# A minibinder against holo-[acyl-carrier-protein] synthase

The target is holo-[acyl-carrier-protein] synthase from Exiguobacterium sibiricum. The site is mostly a face of β-strands, mixing hydrophobic and polar side chains, with a loop at one end. No experiments are involved: all structures and binding outcomes are computed predictions.

Target sequence: MIFGIGLDLVELEQIRQTLERQPRIVKRVLTAEEQNRFYTLSDKRQLEYLAGRFAAKEAFVKAFGTGIGADVSWLDLEVLNEASGRPVMTGPFEGTIHLSITHSDHYAAAQVLLEKRSSDVSTNLDRN

Starting binder, 77 residues: DDEAESVQKKLDRLAEQAKKLKDRYRRSGDPDGFREIVLKIIDAQRELRKFLVDRYPGVDASAFEAELDELERLVRQ

In silico complex, binder last:
């Protein structure tokens, strides 16, 4: 079952200006583990990373159907990379979170598809 | 049934989203290489369309396809 779909598009320059005015945005948007990765990056890569995670988390909220701060906070969502480099989101959704992030020199975009599993009760539950 | 109807509503919303992106491109043009990110969004949206139609073959994605085609035509002119 497709629960929701969200897309978000952000300008890197808007993120840069926000970061300059309010550097605490990093702690407000990124989890501790995301911050660990963020601070290993060059300035250019830091901006792309923050914009991409911001877009990904906004896309999740749009797909989930509530705003940030109602039932879902920024820090309830975490986007880490698999060994392949593919980004994977975890968050307060019981099902599959499909995420894609793309960017250009001046923009980042992210798409989230939330899929609830159909019944997935295994035969192991029948034995218990 | 109810799942296909729910997916149909999401396809209709995706078509409206593509139309809004088209309107934004018409107003702004290509500031800072906006065309490049829009082309990447179109590619991602076509993959999403394929995923939904493959899983729910009874849905009608024609409006969504048409809006993506119009958007691509606009950004490639």
């Amino acid at each position: 079952m497709i629960f929701g779909i969200g897309l978000d598009l952000v300008e890197l320059e808007q993120i840069r200006q926000t970061l300059e005015r309010q550097p605490r945005i990093v702690k407000r948007v990124l989890t501790a583990e995301e911050q660990n990765r963020f601070y290993t990056l060059s300035d250019k890569r830091q901006l792309e990373y923050l914009a991409g995670r911001f877009a990904a988390k906004e896309a999740f909220v749009k797909a989930f159907g509530t705003g940030i701060g109602a039932d879902v906070s920024w820090l309830d969502l975490e986007v880490l990379n698999e060994a392949s480099g593919r980004p994977v989101m975890t968050g307060p959704f019981e099902g599959t979170i499909h995420l894609s992030i793309t960017h250009s020199d001046h923009y980042a975009a992210a798409q989230v598809l939330l899929e609830k599993r159909s019944s997935d009760v295994s035969t192991n539950l029948d034995r218990n | 049934d109810d799942e296909a109807e729910s997916v149909q509503k999401k396809l209709d919303r995706l078509a409206e989203q593509a139309k809004k992106l088209k309107d934004r491109y018409r107003r702004s043009g290509d500031p800072d290489g906006f065309r490049e990110i829009v082309l990447k969004i179109i590619d991602a949206q076509r993959e999403l369309r394929k995923f939904l139609v493959d899983r729910y073959p009874g849905v009608d994605a024609s409006a969504f396809e048409a809006e993506l085609d119009e958007l691509e035509r606009l950004v490639r002119q």

The binder meets the site with helices 1 and 2. Each candidate is made from the template, meaning the best design so far. Target residues are labelled as such; all others belong to the binder.

## 1. I37M, R55K and Y56V

On helix 2, I37 nestles among target L9, T102, H103, Y107 and A109, and R55 forms a salt bridge with target E115. Y56, in the following loop, rests on target I2.

What these swaps do to predicted binding is leave it about as is, so the template stays. M37 trades target A109 for S104 and A108, K55 keeps the bridge, and V56 only grazes target I2. Gains and losses may be cancelling.

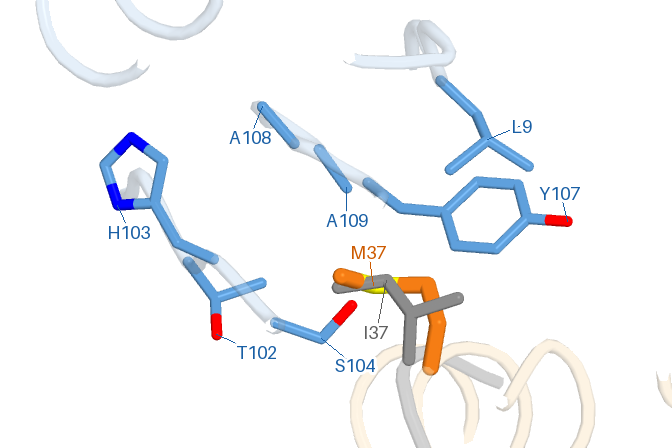
I37M near target L9, T102 and Y107, with the old side chain gray, the new one orange and target residues blue. Dashes in these pictures mark polar contacts in a single prediction; the text counts only contacts that most of the models share.

## 2. R24F and I37W

Aromatic rings replace R24 on helix 1, which pairs with target E11, and I37, which lies between target L9, T102 and Y107.

In this variant, predicted recognition of the target is far poorer than in the template. No reliable binding pose emerges. Tryptophan may be too bulky here, and phenylalanine cannot form a salt bridge, but neither swap can be singled out.

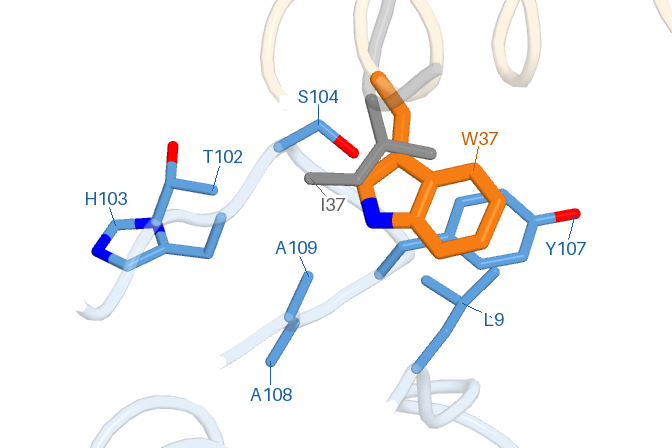
I37W laid onto the template's pose, among target L9, T102, H103 and Y107.

## 3. G33E

G33, early in helix 2, only brushes target Y107.

Scoring G33E suggests much poorer binding. E33 lies against target H106, displacing the packing of D32 there. The hydrogen bond from the P31 backbone to target Y107 also goes, as does the R24 bridge to target E11. The added side chain seems to unsettle this template's nearby contacts.

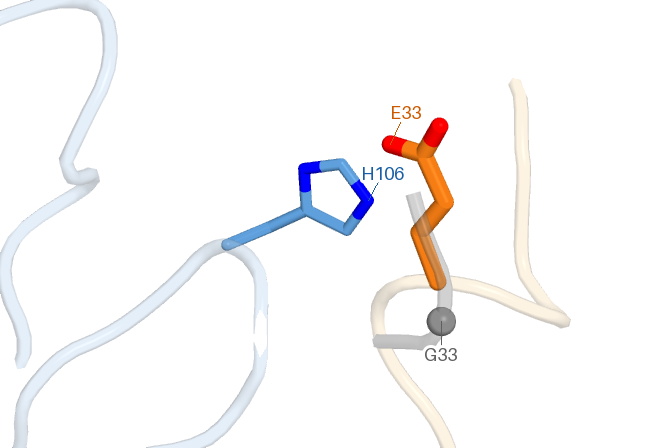
G33E beside target H106.

## 4. R55K

The swap at R55, the partner of target E115, now comes alone.

With R55K in place, modelled binding is weaker than for the template. The salt bridge survives, but distant P31 loses its bond to target Y107 and D32 its packing against target H106. Local contacts do not explain this, and the accompanying swaps in candidate 1 may have offset the cost.

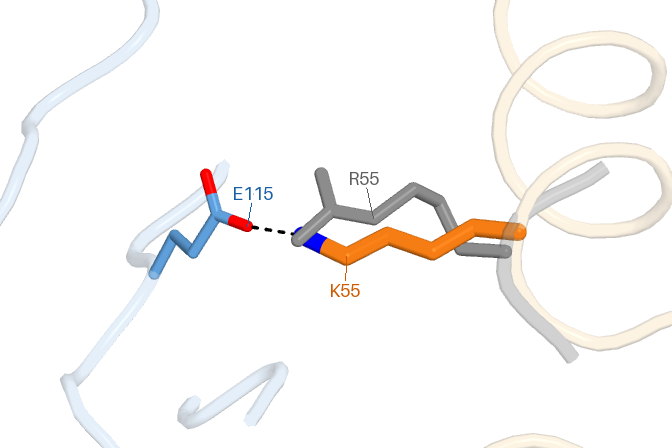
R55K beside target E115.

## 5. E36Q, I37M and R55Q

Along helix 2, E36 touches target S104, I37 fills the patch around target T102, and R55 pairs with target E115.

What this trio does to predicted binding is weaken it greatly. Neither glutamine holds a lasting contact, while M37 sits as in candidate 1. Since methionine is tolerated there, the two lost charges are the likelier cause.

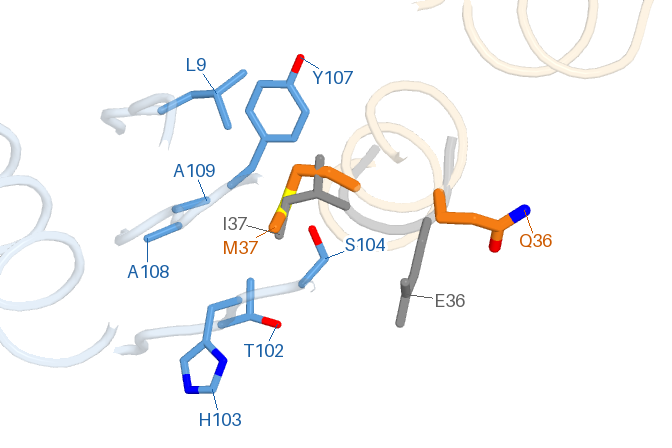
I37M and E36Q near target T102, H103, S104 and Y107.

## 6. F34L

F34, on helix 2, lies against target L9 and Y107.

In the F34L variant, computed recognition is poorer than in the template. Leucine keeps target Y107 but leaves target L9, which R24 now touches. Contacts made by V7, P31 and D32 also drop away. The smaller, branched side chain may fit this surface less well.

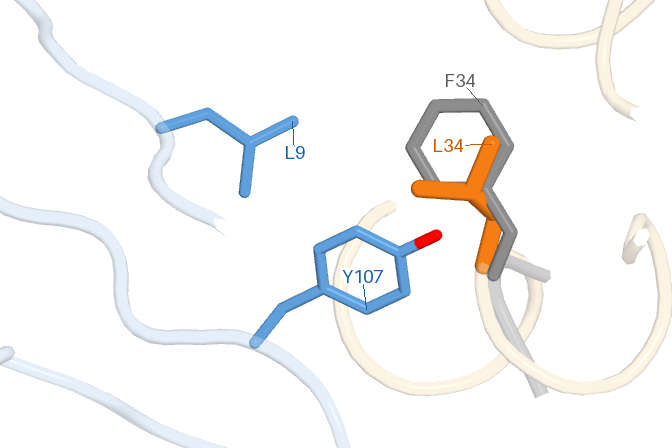
F34L with target L9 and Y107.

## 7. L21Q, P31A and K40D

L21 on helix 1 grazes target L9. On helix 2, the P31 backbone hydrogen-bonds to target Y107, and K40 to the backbone of target H103.

Scoring these swaps suggests far poorer binding, with no dependable pose. Aspartate cannot donate lysine's hydrogen bond, which is one plausible cause, though the other swaps could disturb the binder's fold.

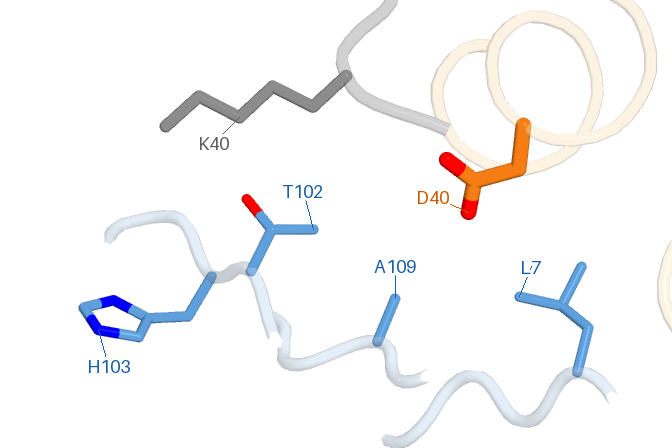
K40D laid onto the template's pose, near target L7, T102, H103 and A109.

## 8. F34M and L48T

F34 contacts target L9 and Y107. Farther along helix 2, L48 lies against target I5 and Q111.

With both swaps in place, predicted binding is stronger, and this candidate becomes the template. T48 hydrogen-bonds to target Q111, while M34 keeps only target Y107. R24 exchanges its salt bridge for packing on target L9 and a bond to that residue's backbone, and I41 reaches target L7. P31 loses its bond and D32 its packing.

A hydroxyl plausibly suits the amide of target Q111 better than leucine does, but neither swap is tested alone.

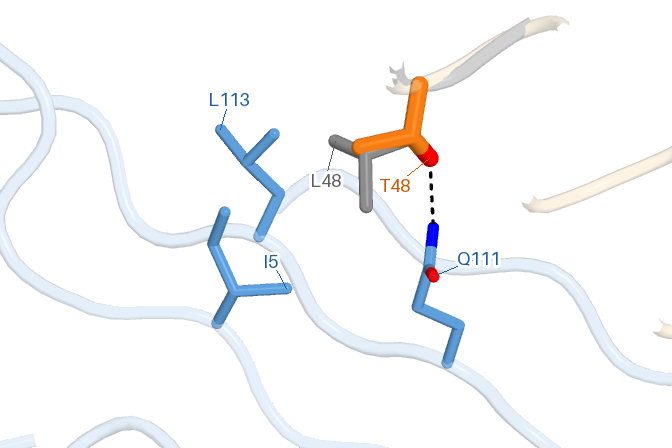
L48T with target I5, Q111 and L113.

## 9. K40E

This swap reverses the charge of K40, which bonds to the backbone of target H103.

What K40E does to modelled binding is weaken it sharply. The bond disappears, and E40 scarcely reaches target T102. Glutamate has no donor to offer a backbone carbonyl, a likely reason that also fits K40D in candidate 7.

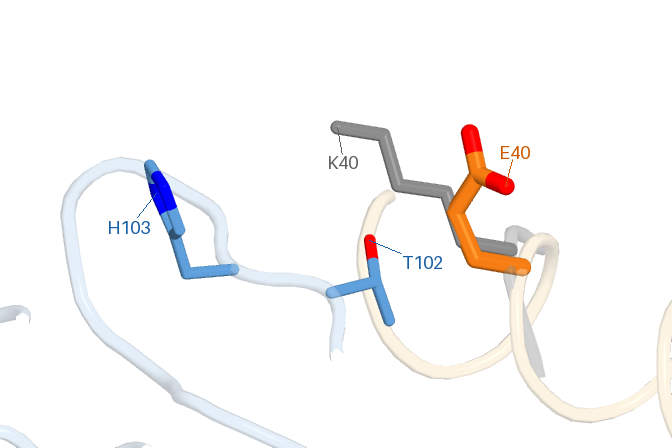
K40E beside target T102 and H103.

## 10. D2P, K10V and D12A

All three lie on helix 1. K10 runs along target I2, F3, G4 and I5, while D2 and D12 have no lasting target contact.

In this variant, predicted recognition improves over the template, and all three swaps carry forward. V10 sits against target I2 and I5, and S6 gains a hydrogen bond to the backbone of target I2. Compact, nonpolar valine probably suits the two isoleucines. P2 and A12 still make no stable contact, but could contribute through charge or helix stability.

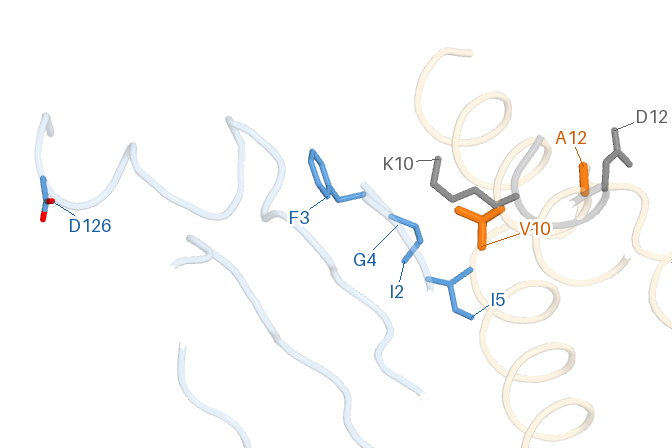
K10V and D12A with target I2, F3, G4, I5 and D126.

## 11. L52A

L52, late in helix 2, presses against target I2.

Scoring L52A suggests much poorer binding. Alanine hardly reaches target I2, and a new contact there from F51 does not make up for it. Leucine's bulk probably completes the hydrophobic packing.

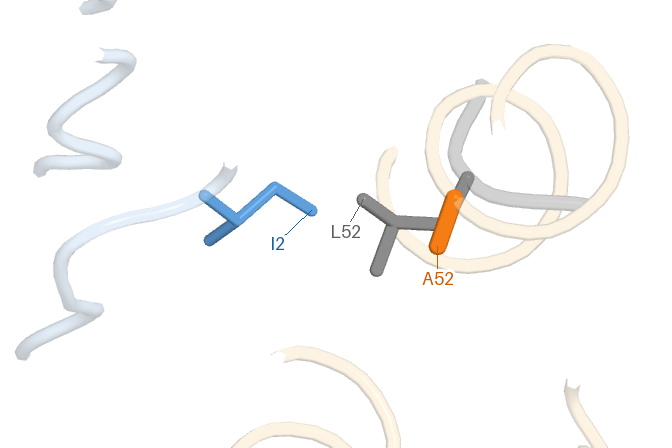
L52A beside target I2.

## 12. E3D, Q17E and L52M

On helix 1, E3 rests on target M1, and Q17 skims target I5, G6 and L7. L52 covers target I2.

With these swaps in place, expected binding is weaker than for the template. D3 and M52 keep only faint contact, and E17 holds none steadily. Position 52 may need leucine's shape as well as its size, though any of the three could be responsible.

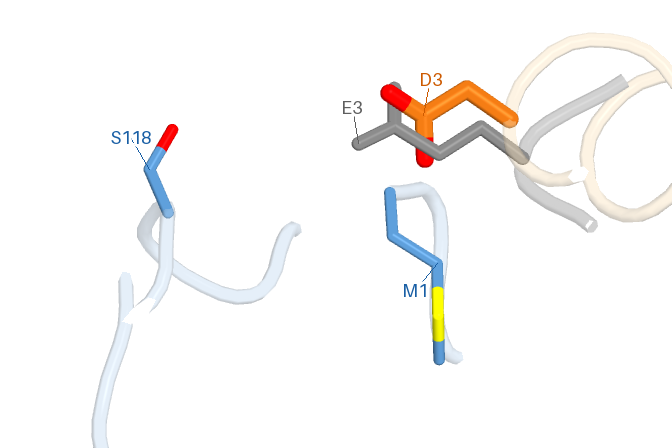
E3D with target M1 and S118.

## 13. K20A, G33A and E47K

K20 on helix 1 and E47 on helix 2 have no regular target partner. G33 lightly touches target S104, H106 and Y107.

What these swaps do to predicted binding is leave it much as it is, and none is kept. A33 meets target H106, while A20 and K47 stay unengaged. The extra contact brings no evident net benefit.

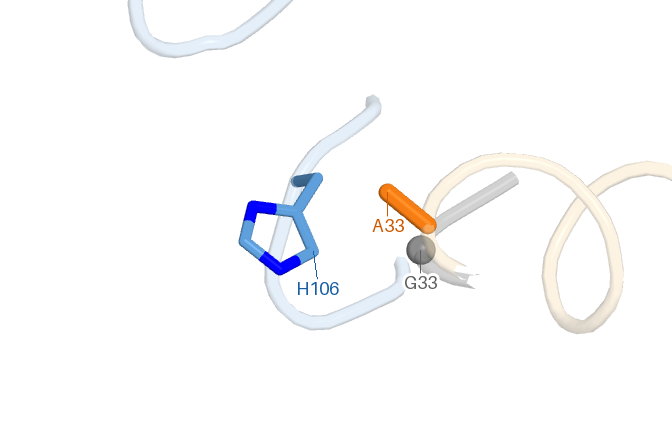
G33A beside target H106.

## 14. S6A

S6, on helix 1, hydrogen-bonds to the backbone of target I2.

In the S6A variant, computed recognition is about equal to that of the template, which stays. Alanine loses the bond and just brushes target M1 and I2. The bond appears to add little, perhaps because water can serve the same backbone group.

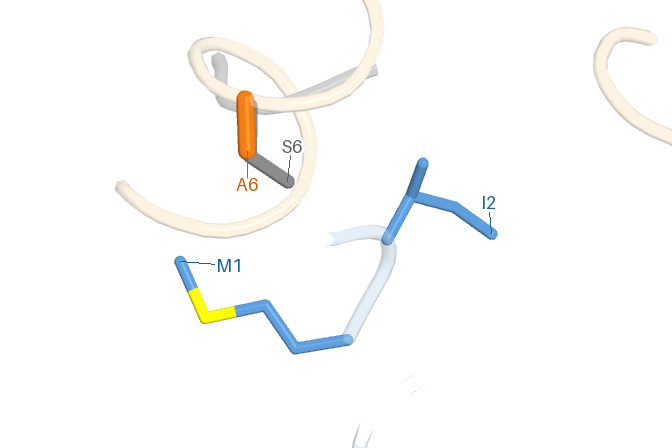
S6A with target M1 and I2.

## 15. G33E

G33E returns on the current template, where glycine skims target S104, H106 and Y107.

Scoring it suggests essentially unchanged binding, and it is not kept. E33 again lies against target H106. The contacts lost in candidate 3 have already gone with candidate 8, which may explain why the same swap now costs so little.

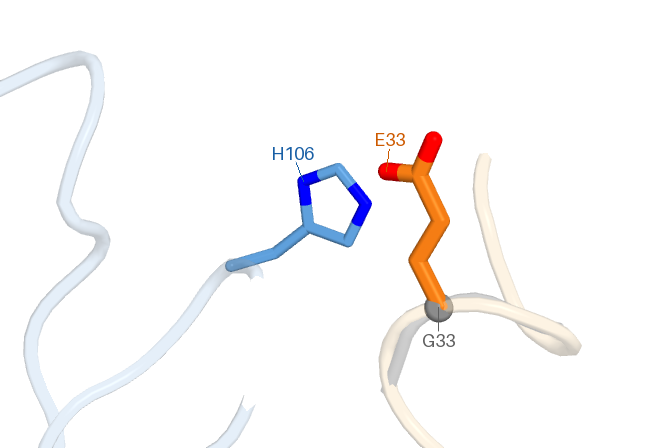
G33E next to target H106.

## 16. G33E and E36D

The same swap at lightly engaged G33 is paired with a shortening of E36, which touches target S104.

With both in place, modelled binding is about the same, and the template stands. E33 meets target H106 and D36 still reaches target S104, so either length of acid seems to serve at position 36.

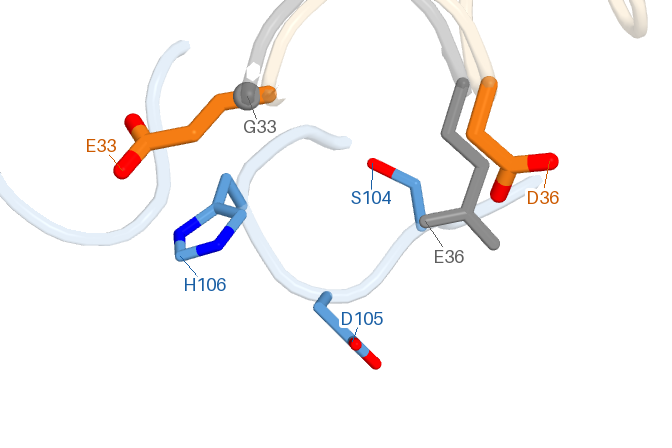
G33E and E36D with target S104, D105 and H106.

## 17. A44I

A44, midway along helix 2, has no sustained contact with the target.

What A44I does to predicted binding is strengthen it, giving a new template. I44 reaches target S100, T102 and Q111, and K40 gains packing against target T102. The larger side chain probably fills a gap, since even polar residues offer carbon atoms to pack against.

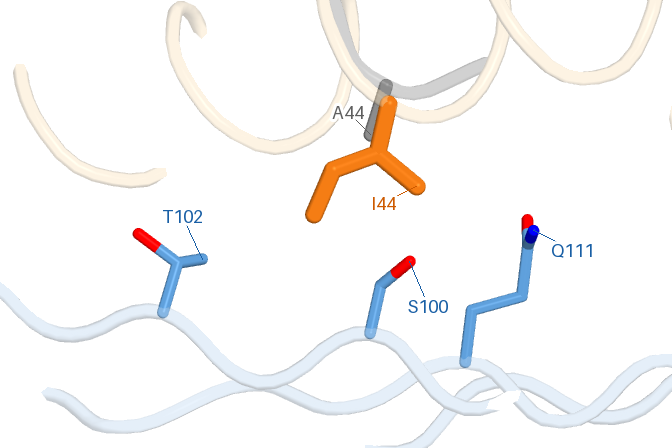
A44I with target S100, T102 and Q111.

## 18. I41V

I41, on helix 2, lies against target L7 and A109.

In the I41V variant, predicted recognition roughly matches the template, which is retained. Valine keeps target L7 but loses target A109, suggesting that the latter contact is dispensable here.

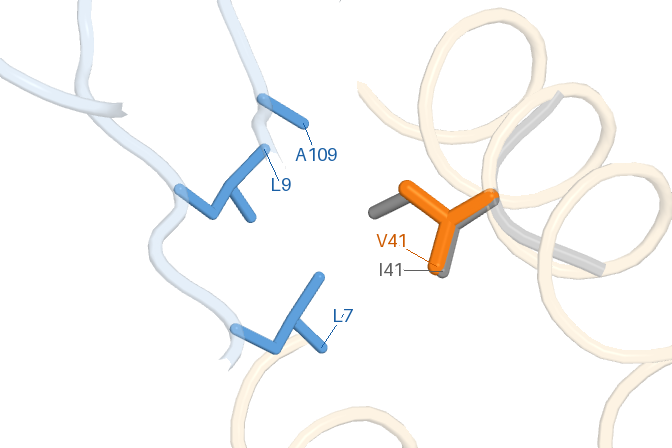
I41V with target L7, L9 and A109.

## The resulting design

The best design is candidate 17, carrying D2P, K10V, D12A, F34M, A44I and L48T. It is predicted to bind far better than the start, and its interface is modelled with confidence.

Final sequence: DPEAESVQKVLARLAEQAKKLKDRYRRSGDPDGMREIVLKIIDIQRETRKFLVDRYPGVDASAFEAELDELERLVRQ

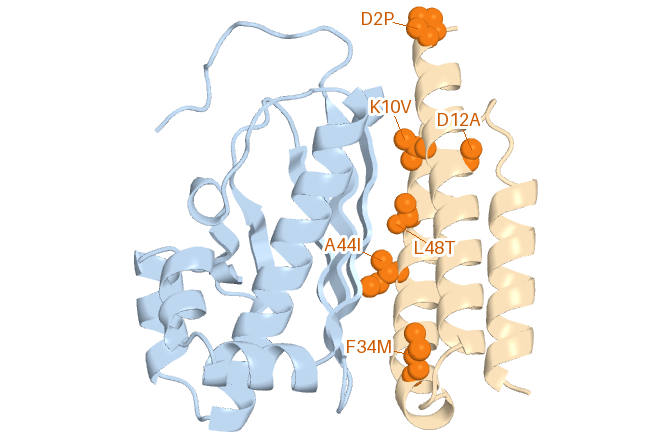
The final complex, with the target pale blue, the binder pale orange and side chains that differ from the start as orange spheres.

## What this target wants

The predictions favor hydrophobic cover for target I2 and I5, supplied by V7, V10, L14, L52 and Y56. The clearest evidence is for leucine at 52. Across the middle of the site, they favor medium-sized nonpolar side chains at 37, 41 and 44. Isoleucine at 44 is the only gain traced to a single swap, and valine suffices at 41.

The favored polar partners are lysine at 40 for the backbone of target H103 and arginine at 55 for target E115. Threonine at 48, facing target Q111, is favored together with methionine at 34, an arrangement in which R24 bonds to the backbone of target L9.

The predictions argue against an acid at 40, alanine at 52, and F34L or R55K alone. Aromatics at both 24 and 37 also fare badly, as does the combination that neutralizes 36 and 55. Positions 6, 20 and 47 look permissive. Position 33 accepts glutamate on one template but not another, so its tolerance needs rechecking whenever nearby contacts change.